# Side-chain replacements in an antibody Fv against SdhE

The surface that concerned us was a mostly helical patch on FAD assembly factor SdhE from Ectothiorhodospiraceae. One side offered a run of basic residues around a tryptophan, while the other mixed acidic and hydrophobic groups. An antibody Fv was modelled across both.

The target sequence: MDTAAVRKRLRWRCRRGTKELDLLLERFLEDRFAQLDSHDQAAFERLLGLEDHFLQDWLIAGQSPTDGELHRIVELIRTTEFSPPR

The starting Fv: VH: EVQLVESGGGVVQPGRSLRLSCAASGFTFSYAEMHWVRQAPGKGLEWVAVILSLSGLQYYADSVKGRFTISRDNSKSTLYLQMNNLRAEDTAVYYCAREYDEETELVVTFYGYLAYWGQGTLVTVSS VL: QSVLTQPPSVSAAPGQKVTISCSGSSSLIDIGSVSWYQQLPGTAPKLLIYDSNKRASGIPDRFSGSKSGTSATLGITGLQTGDEADYYCGTKGIYRISYVFGGGTKLTVL

Structure prediction before any mutation:
């Protein structure tokens, strides 16, 4: 499932108020989300629904979730090559 | 045309259960984030719950957490609210609401708001 | 207790203007997106304003919305007796998933 409305909703949800998180999440959404299967898309939506300190720990500080679906989506985000800014 | 029709309300005793349904039509139900909102007699609007479109993950107001379960059946375009261990303060009109899915091509940032509402179904919890 | 604060009531004569305020935290108002809802007596709520200042389809331009800092405002000009209703502000809550309403404002048109 991939619609412009769903991506716009998730883009707004990527705004956590921390420059590093915002950039990482928004770039992943823009560059890779549409190519994910439905399970990984759902896992990304689930990740965006969690508290900021979990996202900081996993995406910035290098820790790993114990939940398998979250672990997988966190690894996909951390290993994705970003498009250049601007 | 978007339509939302709630059903399942009625009079029940405290401690009992009730299940509400919301039949949806006129839009792609599976893409929508769906909400329940309630309004006690003479009071303001109180958000109750939301179910997400991709994951099916549910979020609840603290007042109902652990007692209410929101769910959806995309094949039937139907939203549900299972209400267990009902209390007198759960007496309200329960509205089904669709979070707006912006399909305009261009300009507007999607911010999530409740664009479409049903007419509501009354739940009365009294002994 | 609502985390969005509205005056409990406002009133004005037909033809006049009123404003209804909605204040809250920076995360709810300043960086959030505020919507306004009208509830006529005995009816379901109806969206008036979304994204803080945009009118929903079919809403006349005498209804307006604005936002400054941690306060949002609904403005109604050319008041009509049919505008007598309850008005609610609302916005997304934590991580832009849950939802929050103000306590509501009863508008009386005298």
């Amino acid at each position: 499932m991939d619609t412009a409305a769903v991506r716009k909703r998730l883009r707004w949800r990527c705004r956590r108020g921390t420059k590093e998180l915002d950039l990482l999440l928004e770039r992943f959404l823009e560059d890779r989300f549409a190519q994910l299967d439905s399970h990984d898309q759902a896992a990304f939506e689930r990740l965006l629904g969690l508290e900021d300190h979990f996202l900081q720990d996993w995406l910035i500080a290098g820790q790993s979730p114990t939940d398998g679906e979250l672990h997988r989506i966190v690894e996909l985000i951390r290993t994705t090559e970003f498009s250049p800014p601007r | 045309e978007v339509q939302l029709v709630e059903s399942g309300g009625g009079v029940v005793q405290p401690g009992r259960s009730l299940r509400l349904s919301c039949a949806a039509s006129g839009f792609t139900f599976s893409y929508a984030e769906m909400h329940w909102v309630r309004q006690a007699p003479g009071k303001g609007l109180e958000w109750v719950a939301v179910i997400l479109s991709l994951s099916g993950l549910q979020y609840y107001a603290d007042s109902v957490k652990g007692r209410f379960t929101i769910s959806r059946d995309n094949s039937k375009s139907t939203l549900y609210l299972q209400m267990n261990n009902l209390r007198a303060e759960d007496t309200a009109v329960y509205y089904c609401a669709r979070e707006y899915d912006e399909e305009t091509e261009l300009v507007v940032t999607f911010y999530g708001y409740l664009a479409y509402w049903g007419q509501g179904t009354l739940v009365t919890v009294s002994s | 207790q609502s985390v969005l604060t509205q005056p409990p009531s406002v009133s004005a004569a037909p033809g006049q203007k009123v404003t209804i305020s909605c204040s809250g935290s920076s995360s709810l108002i300043d960086i959030g997106s505020v919507s306004w809802y009208q509830q006529l007596p005995g009816t379901a709520p109806k969206l008036l304003i979304y994204d803080s200042n945009k009118r929903a389809s079919g809403i006349p331009d005498r209804f307006s919305g604005s936002k400054s800092g941690t306060s949002a405002t609904l403005g109604i000009t050319g008041l009509q007796t049919g505008d007598e209703a309850d008005y609610y502000c609302g916005t997304k809550g934590i991580y832009r998933i849950s939802y929050v309403f103000g306590g509501g404002t009863k508008l009386t048109v005298l």

Every structure and binding effect here came from prediction, so each is a plausible estimate that no experiment has checked. Binder residues carry the label VH or VL, and unlabelled residues belong to the target. Numbering runs sequentially along each chain, without an antibody scheme. Each trial was compared with the baseline, meaning the best design up to that point.

## Trial 1: VH S55->T and VL Y95->D

We began with VH S55->T and VL Y95->D, and computed binding went down. VH S55, in CDR-H2, had hydrogen-bonded to E45, while VL Y95, in CDR-L3, had lain against L50, E51 and D52. The variant had no reliable pose, but an aspartate beside two target acids was a plausible source of repulsion.

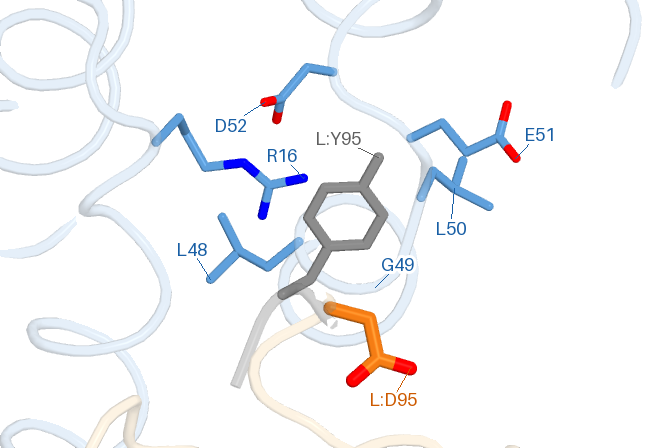
VL Y95->D near L50, E51 and D52, with the old side chain gray, the new one orange and target residues blue. The close-ups each come from a single predicted structure, whose polar contacts are dashed; the text counts only contacts that most of the models share.

## Trial 2: VH F110->P and VL Y95->G

Combining VH F110->P with VL Y95->G was predicted to be harmful. VH F110, in CDR-H3, had rested on K8 and R9. Both replacements removed an aromatic ring and altered backbone flexibility, so either could have explained why the model no longer placed the Fv confidently.

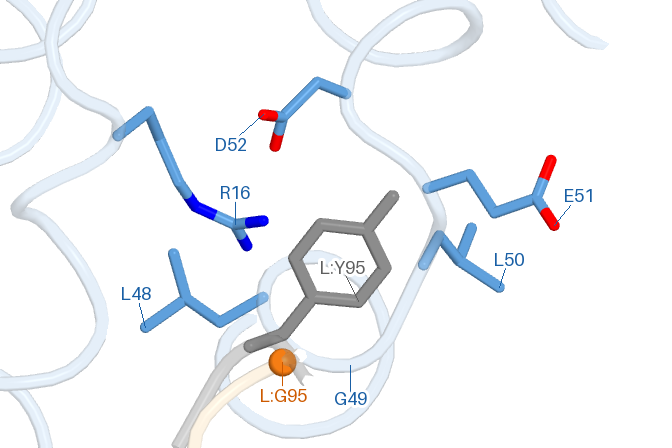
VL Y95->G beside L50, E51 and D52.

## Trial 3: VL I97->K

With VL I97->K alone, the modelled interaction got weaker. The CDR-L3 isoleucine had fitted against R13 and G49. No trustworthy pose emerged, though a positive charge so near an arginine was probably unwelcome.

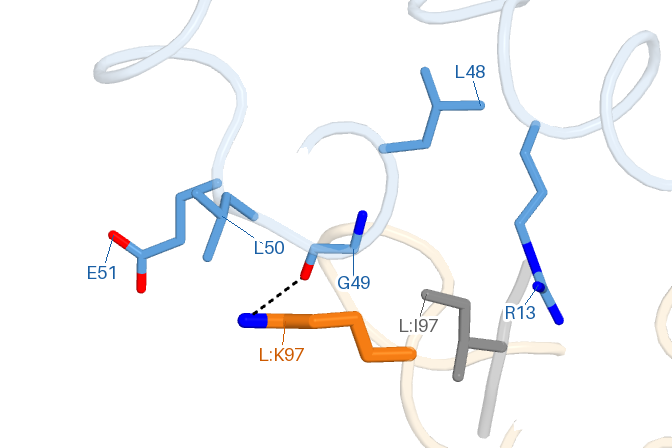
VL I97->K near R13 and G49.

## Trial 4: VH E33->R

The charge reversal VH E33->R sent computed binding down. This CDR-H1 glutamate had formed salt bridges with R9 and R13, despite sitting near the acidic E45. The new pose was uncertain, but arginine presumably turned those attractions into repulsion.

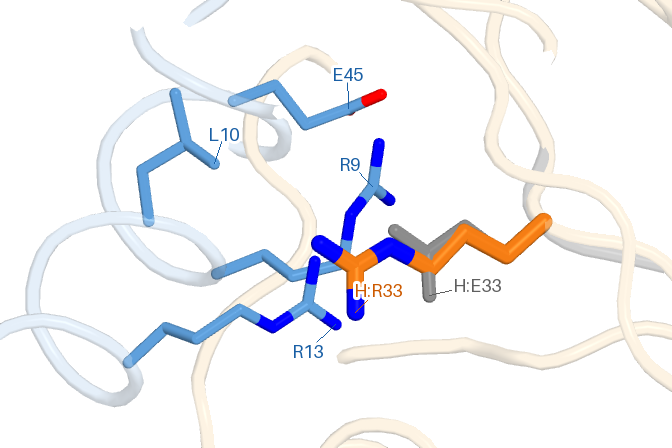
VH E33->R among R9, R13 and E45.

## Trial 5: VH E33->N and VL R96->F

The modelled interaction weakened with VH E33->N and VL R96->F. Asparagine lacked the charge for salt bridges. In CDR-L3, phenylalanine could not reproduce the hydrogen bond from VL R96 to the W12 backbone. Without a dependable pose, the two costs could not be separated.

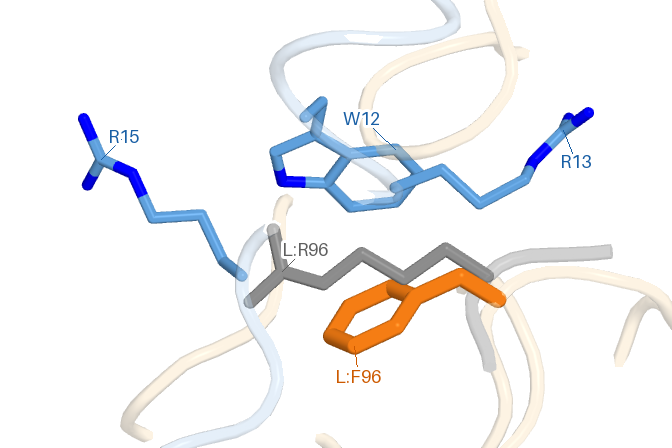
VL R96->F next to W12, R13 and R15.

## Trial 6: VH L52->A and VH S53->A

Two CDR-H2 replacements, VH L52->A and VH S53->A, were together predicted to be harmful. The leucine had leaned on E45, and the serine had hydrogen-bonded to R9. Alanines offered less bulk and no hydroxyl, and the model found no convincing arrangement.

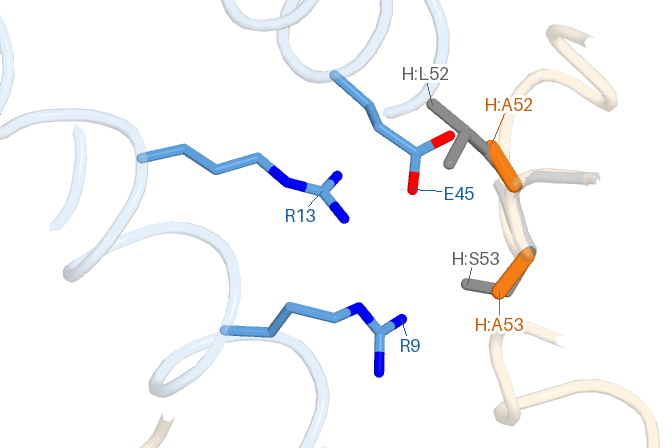
VH L52->A and VH S53->A near R9, R13 and E45.

## Trial 7: VH L54->D and VH S55->L

Computed binding fell with VH L54->D and VH S55->L. VH L54 had nestled among M1, V6, F33, Q41, A42 and E45, a partly greasy pocket that probably suited a charge poorly. Its neighbour meanwhile gave up the hydroxyl that bonded to E45. The resulting pose was unreliable.

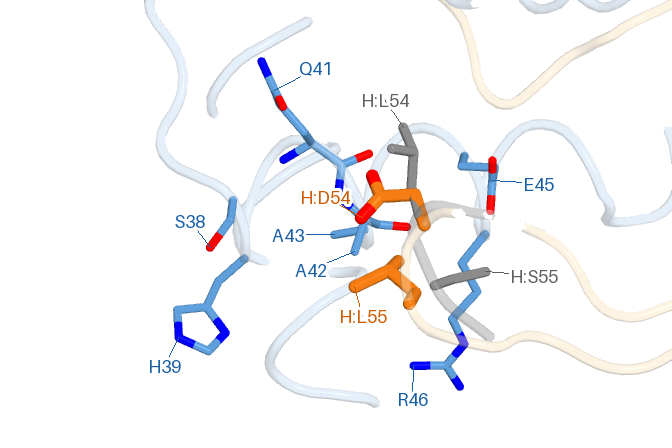
VH L54->D and VH S55->L beside Q41, A42 and E45.

## Trial 8: VL Y95->F and VL I97->A

VL Y95->F with VL I97->A made the modelled interaction weaker. Phenylalanine kept the ring but lacked the hydroxyl that had reached the D52 backbone, while alanine offered less surface to R13 and G49. Either loss might have mattered, and the docking remained unresolved.

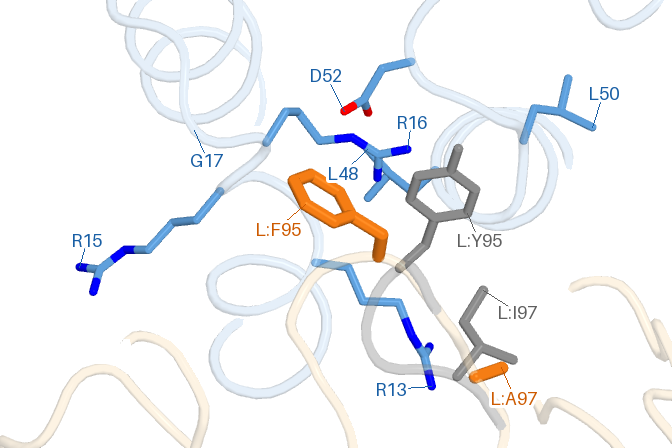
VL Y95->F and VL I97->A near R13, L50 and D52.

## Trial 9: VH Y31->R and VH G112->L

The prediction for VH Y31->R with VH G112->L was harmful. The CDR-H1 tyrosine had covered M1 and T3, and the CDR-H3 glycine had only grazed W12. Extra positive charge near R9 or crowding at W12 were possible causes, but no firm pose was available to check.

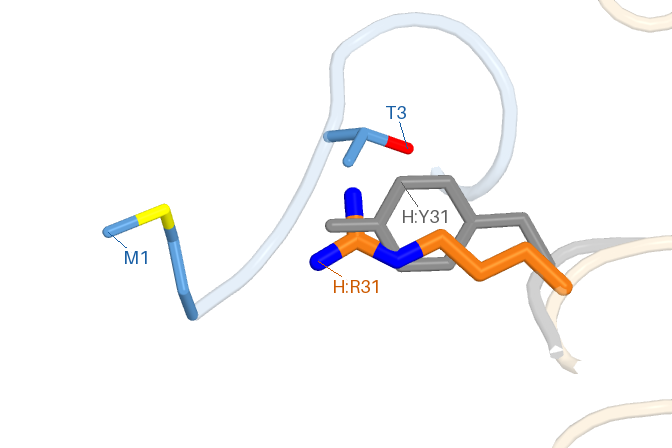
VH Y31->R beside M1 and T3.

## Trial 10: VH E99->Q and VH F110->H

After VH E99->Q and VH F110->H, both in CDR-H3, computed binding stayed about level. The glutamine, like the glutamate, only brushed R9 and R13, while the histidine held no consistent contact. VL K92 lost its packing on W12 and VL I97 lost G49, but VH D101 settled against R9, perhaps compensating. The starting design remained the baseline.

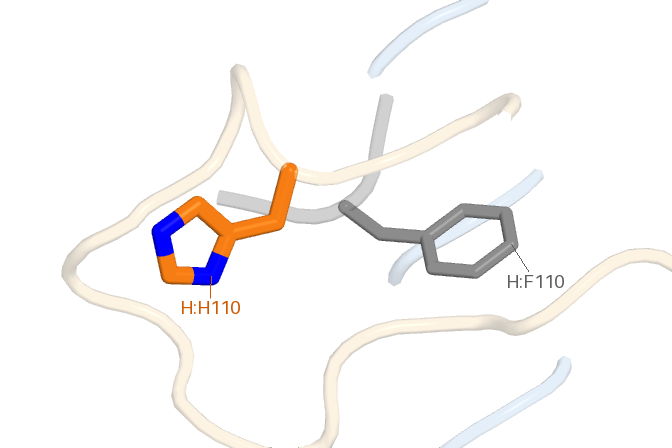
VH F110->H, with no target residue close enough to draw.

## Trial 11: VH S53->V

On its own, VH S53->V was predicted to be helpful. The serine's hydrogen bond to R9 disappeared, and valine made only glancing contact with R9 and E45. Those contacts did not explain the gain, although a branched side chain might have steadied CDR-H2. This variant became the baseline.

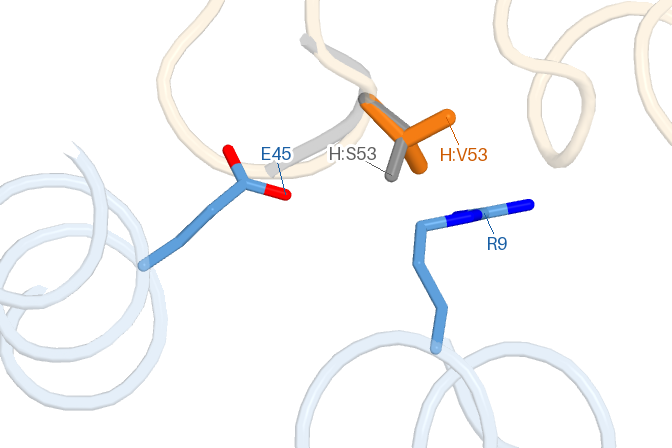
VH S53->V near R9 and E45.

## Trial 12: VH F110->Y and VL R96->K

Computed binding went up sharply with VH F110->Y and VL R96->K. Tyrosine retained the packing on K8 and R9 and extended it to W12. Lysine preserved what arginine did in the baseline, including packing on W12 and R13 and hydrogen bonds to the W12 and R15 backbones. The wider aromatic contact may have contributed, but neither replacement was tested alone. Both were carried forward.

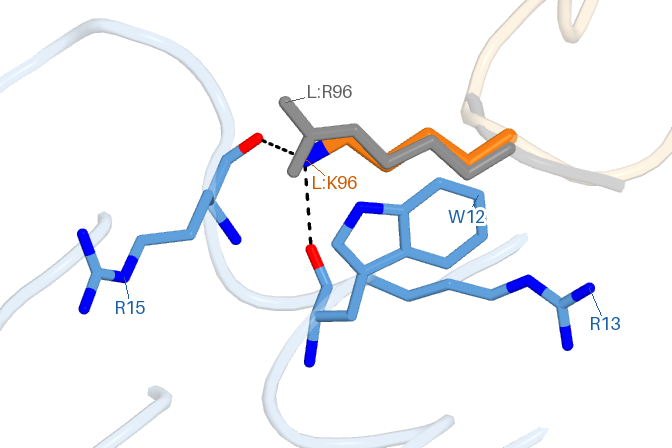
VL R96->K alongside W12, R13 and R15.

## Trial 13: VH S55->K and VH Y100->E

With VH S55->K and VH Y100->E, the modelled interaction became much weaker. A long lysine replaced the compact serine that had fitted against A42 and bonded to E45. In CDR-H3, the tyrosine had only skimmed K8. Both new charges looked complementary to their target neighbours, yet no credible pose resulted, suggesting that charge matching was not enough.

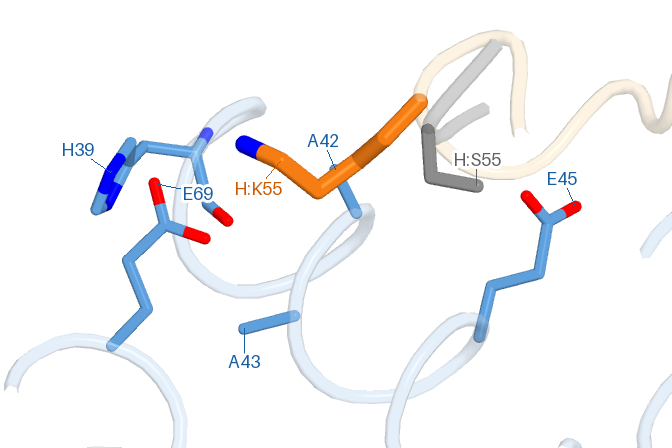
VH S55->K near A42 and E45.

## Trial 14: VH Y31->F and VH V53->G

VH Y31->F and VH V53->G were predicted to be very harmful as a pair. Phenylalanine kept V6 and the backbone hydrogen bond to R9, exchanging T3 for M1. Glycine lost the backbone hydrogen bond to E45 that valine made in this baseline. A looser CDR-H2 was one possible explanation, and a new bond from VH Y59 to the G49 backbone evidently did not compensate.

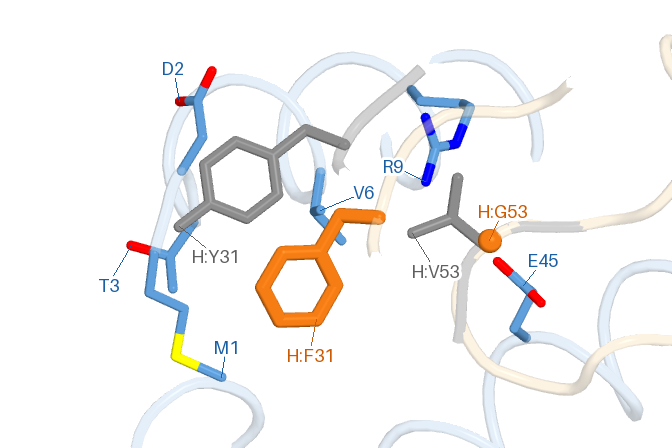
VH Y31->F and VH V53->G with M1, T3, V6, R9 and E45.

## Trial 15: VH G112->E and VL Y95->V

Computed binding dropped steeply with VH G112->E and VL Y95->V. The glutamate gained a salt bridge to R13 and both packed against and hydrogen-bonded to W12, where VL S33 also made contact and VL K96 lost its packing. Valine, however, touched only E51, whereas tyrosine had spanned R16, L50, E51 and D52 and bonded to the D52 backbone. The losses apparently outweighed the new contacts.

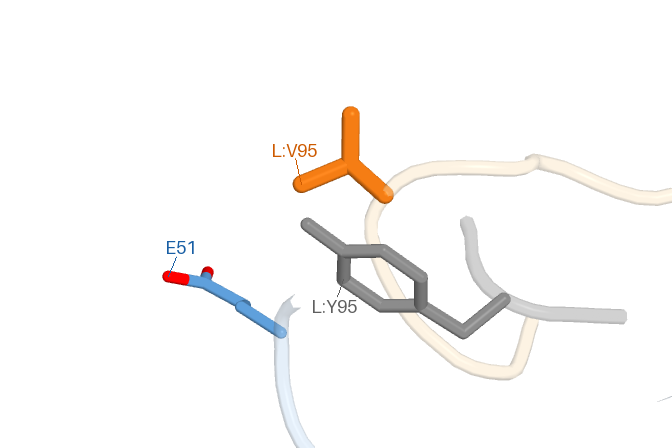
VL Y95->V beside E51.

## Trial 16: VH Y31->I and VH V108->L

The modelled interaction got stronger with VH Y31->I and VH V108->L. Isoleucine traded T3 for M1, keeping V6 and the backbone bond to R9. Phenylalanine had done the same in trial 14, so that exchange alone did not account for the outcome. In CDR-H3, leucine stayed at the fringe of K8, as valine had, but neighbouring VH V107 gained a backbone hydrogen bond to K8, which may have helped. The pair entered the baseline.

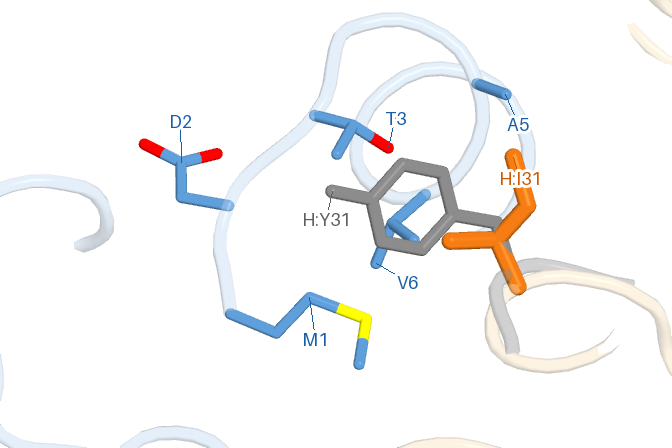
VH Y31->I near M1, T3 and V6.

## Trial 17: VH I31->M and VL K92->M

Introducing VH I31->M and VL K92->M was predicted to be strongly harmful. The isoleucine had sat against M1 and V6, and the CDR-L3 lysine against W12. Methionine would have removed the like-charge pairing of VL K92 with R13, yet the pose became uncertain and the cause stayed unclear.

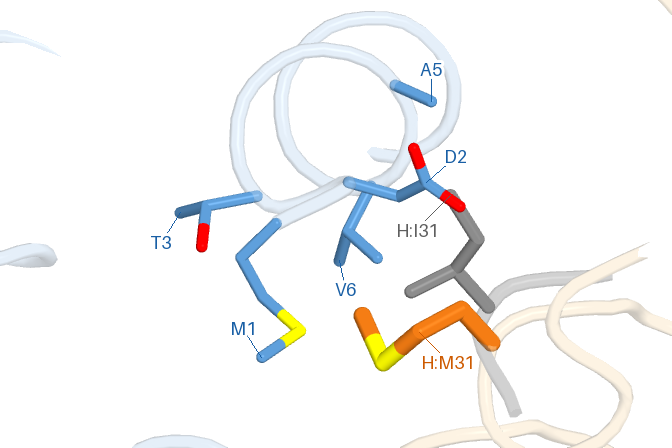
VH I31->M near M1 and V6.

## The resulting design

The best design came from trial 16, with a confidently modelled interface and computed binding far above the start. It carried VH Y31->I, VH S53->V, VH V108->L, VH F110->Y and VL R96->K.

Its sequence: VH: EVQLVESGGGVVQPGRSLRLSCAASGFTFSIAEMHWVRQAPGKGLEWVAVILVLSGLQYYADSVKGRFTISRDNSKSTLYLQMNNLRAEDTAVYYCAREYDEETELVLTYYGYLAYWGQGTLVTVSS VL: QSVLTQPPSVSAAPGQKVTISCSGSSSLIDIGSVSWYQQLPGTAPKLLIYDSNKRASGIPDRFSGSKSGTSATLGITGLQTGDEADYYCGTKGIYKISYVFGGGTKLTVL

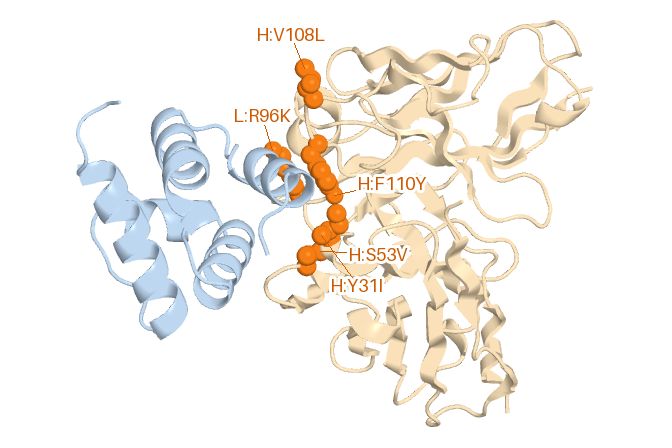
The whole final complex, with the target pale blue, the binder pale orange and side chains that differ from the start as orange spheres.

## What this target wanted

Along the basic helix, the predictions favored an acid at VH 33 to pair with R9 and R13. They also favored tyrosine at VH 110 across K8, R9 and W12, together with lysine at VL 96 reaching the target backbone, and they retained VL K92 against W12.

Around V6, F33 and E45, they favored hydrophobic side chains at VH I31, VH L52 and VH L54, with valine at VH 53 and a small hydroxyl at VH S55. On the loop from L50 to D52, VL Y95 supplied a ring and a hydrogen bond, with VL I97 nearby against R13 and G49. Many of these preferences rested on paired replacements and remained tentative.

The clearest things to avoid were positive charges at VH 33 and VL 97, each predicted to be harmful alone. Every variant that replaced VH S55, VL Y95 or VH G112 also lowered computed binding, always alongside another change, and even a new salt bridge did not guarantee a predicted gain.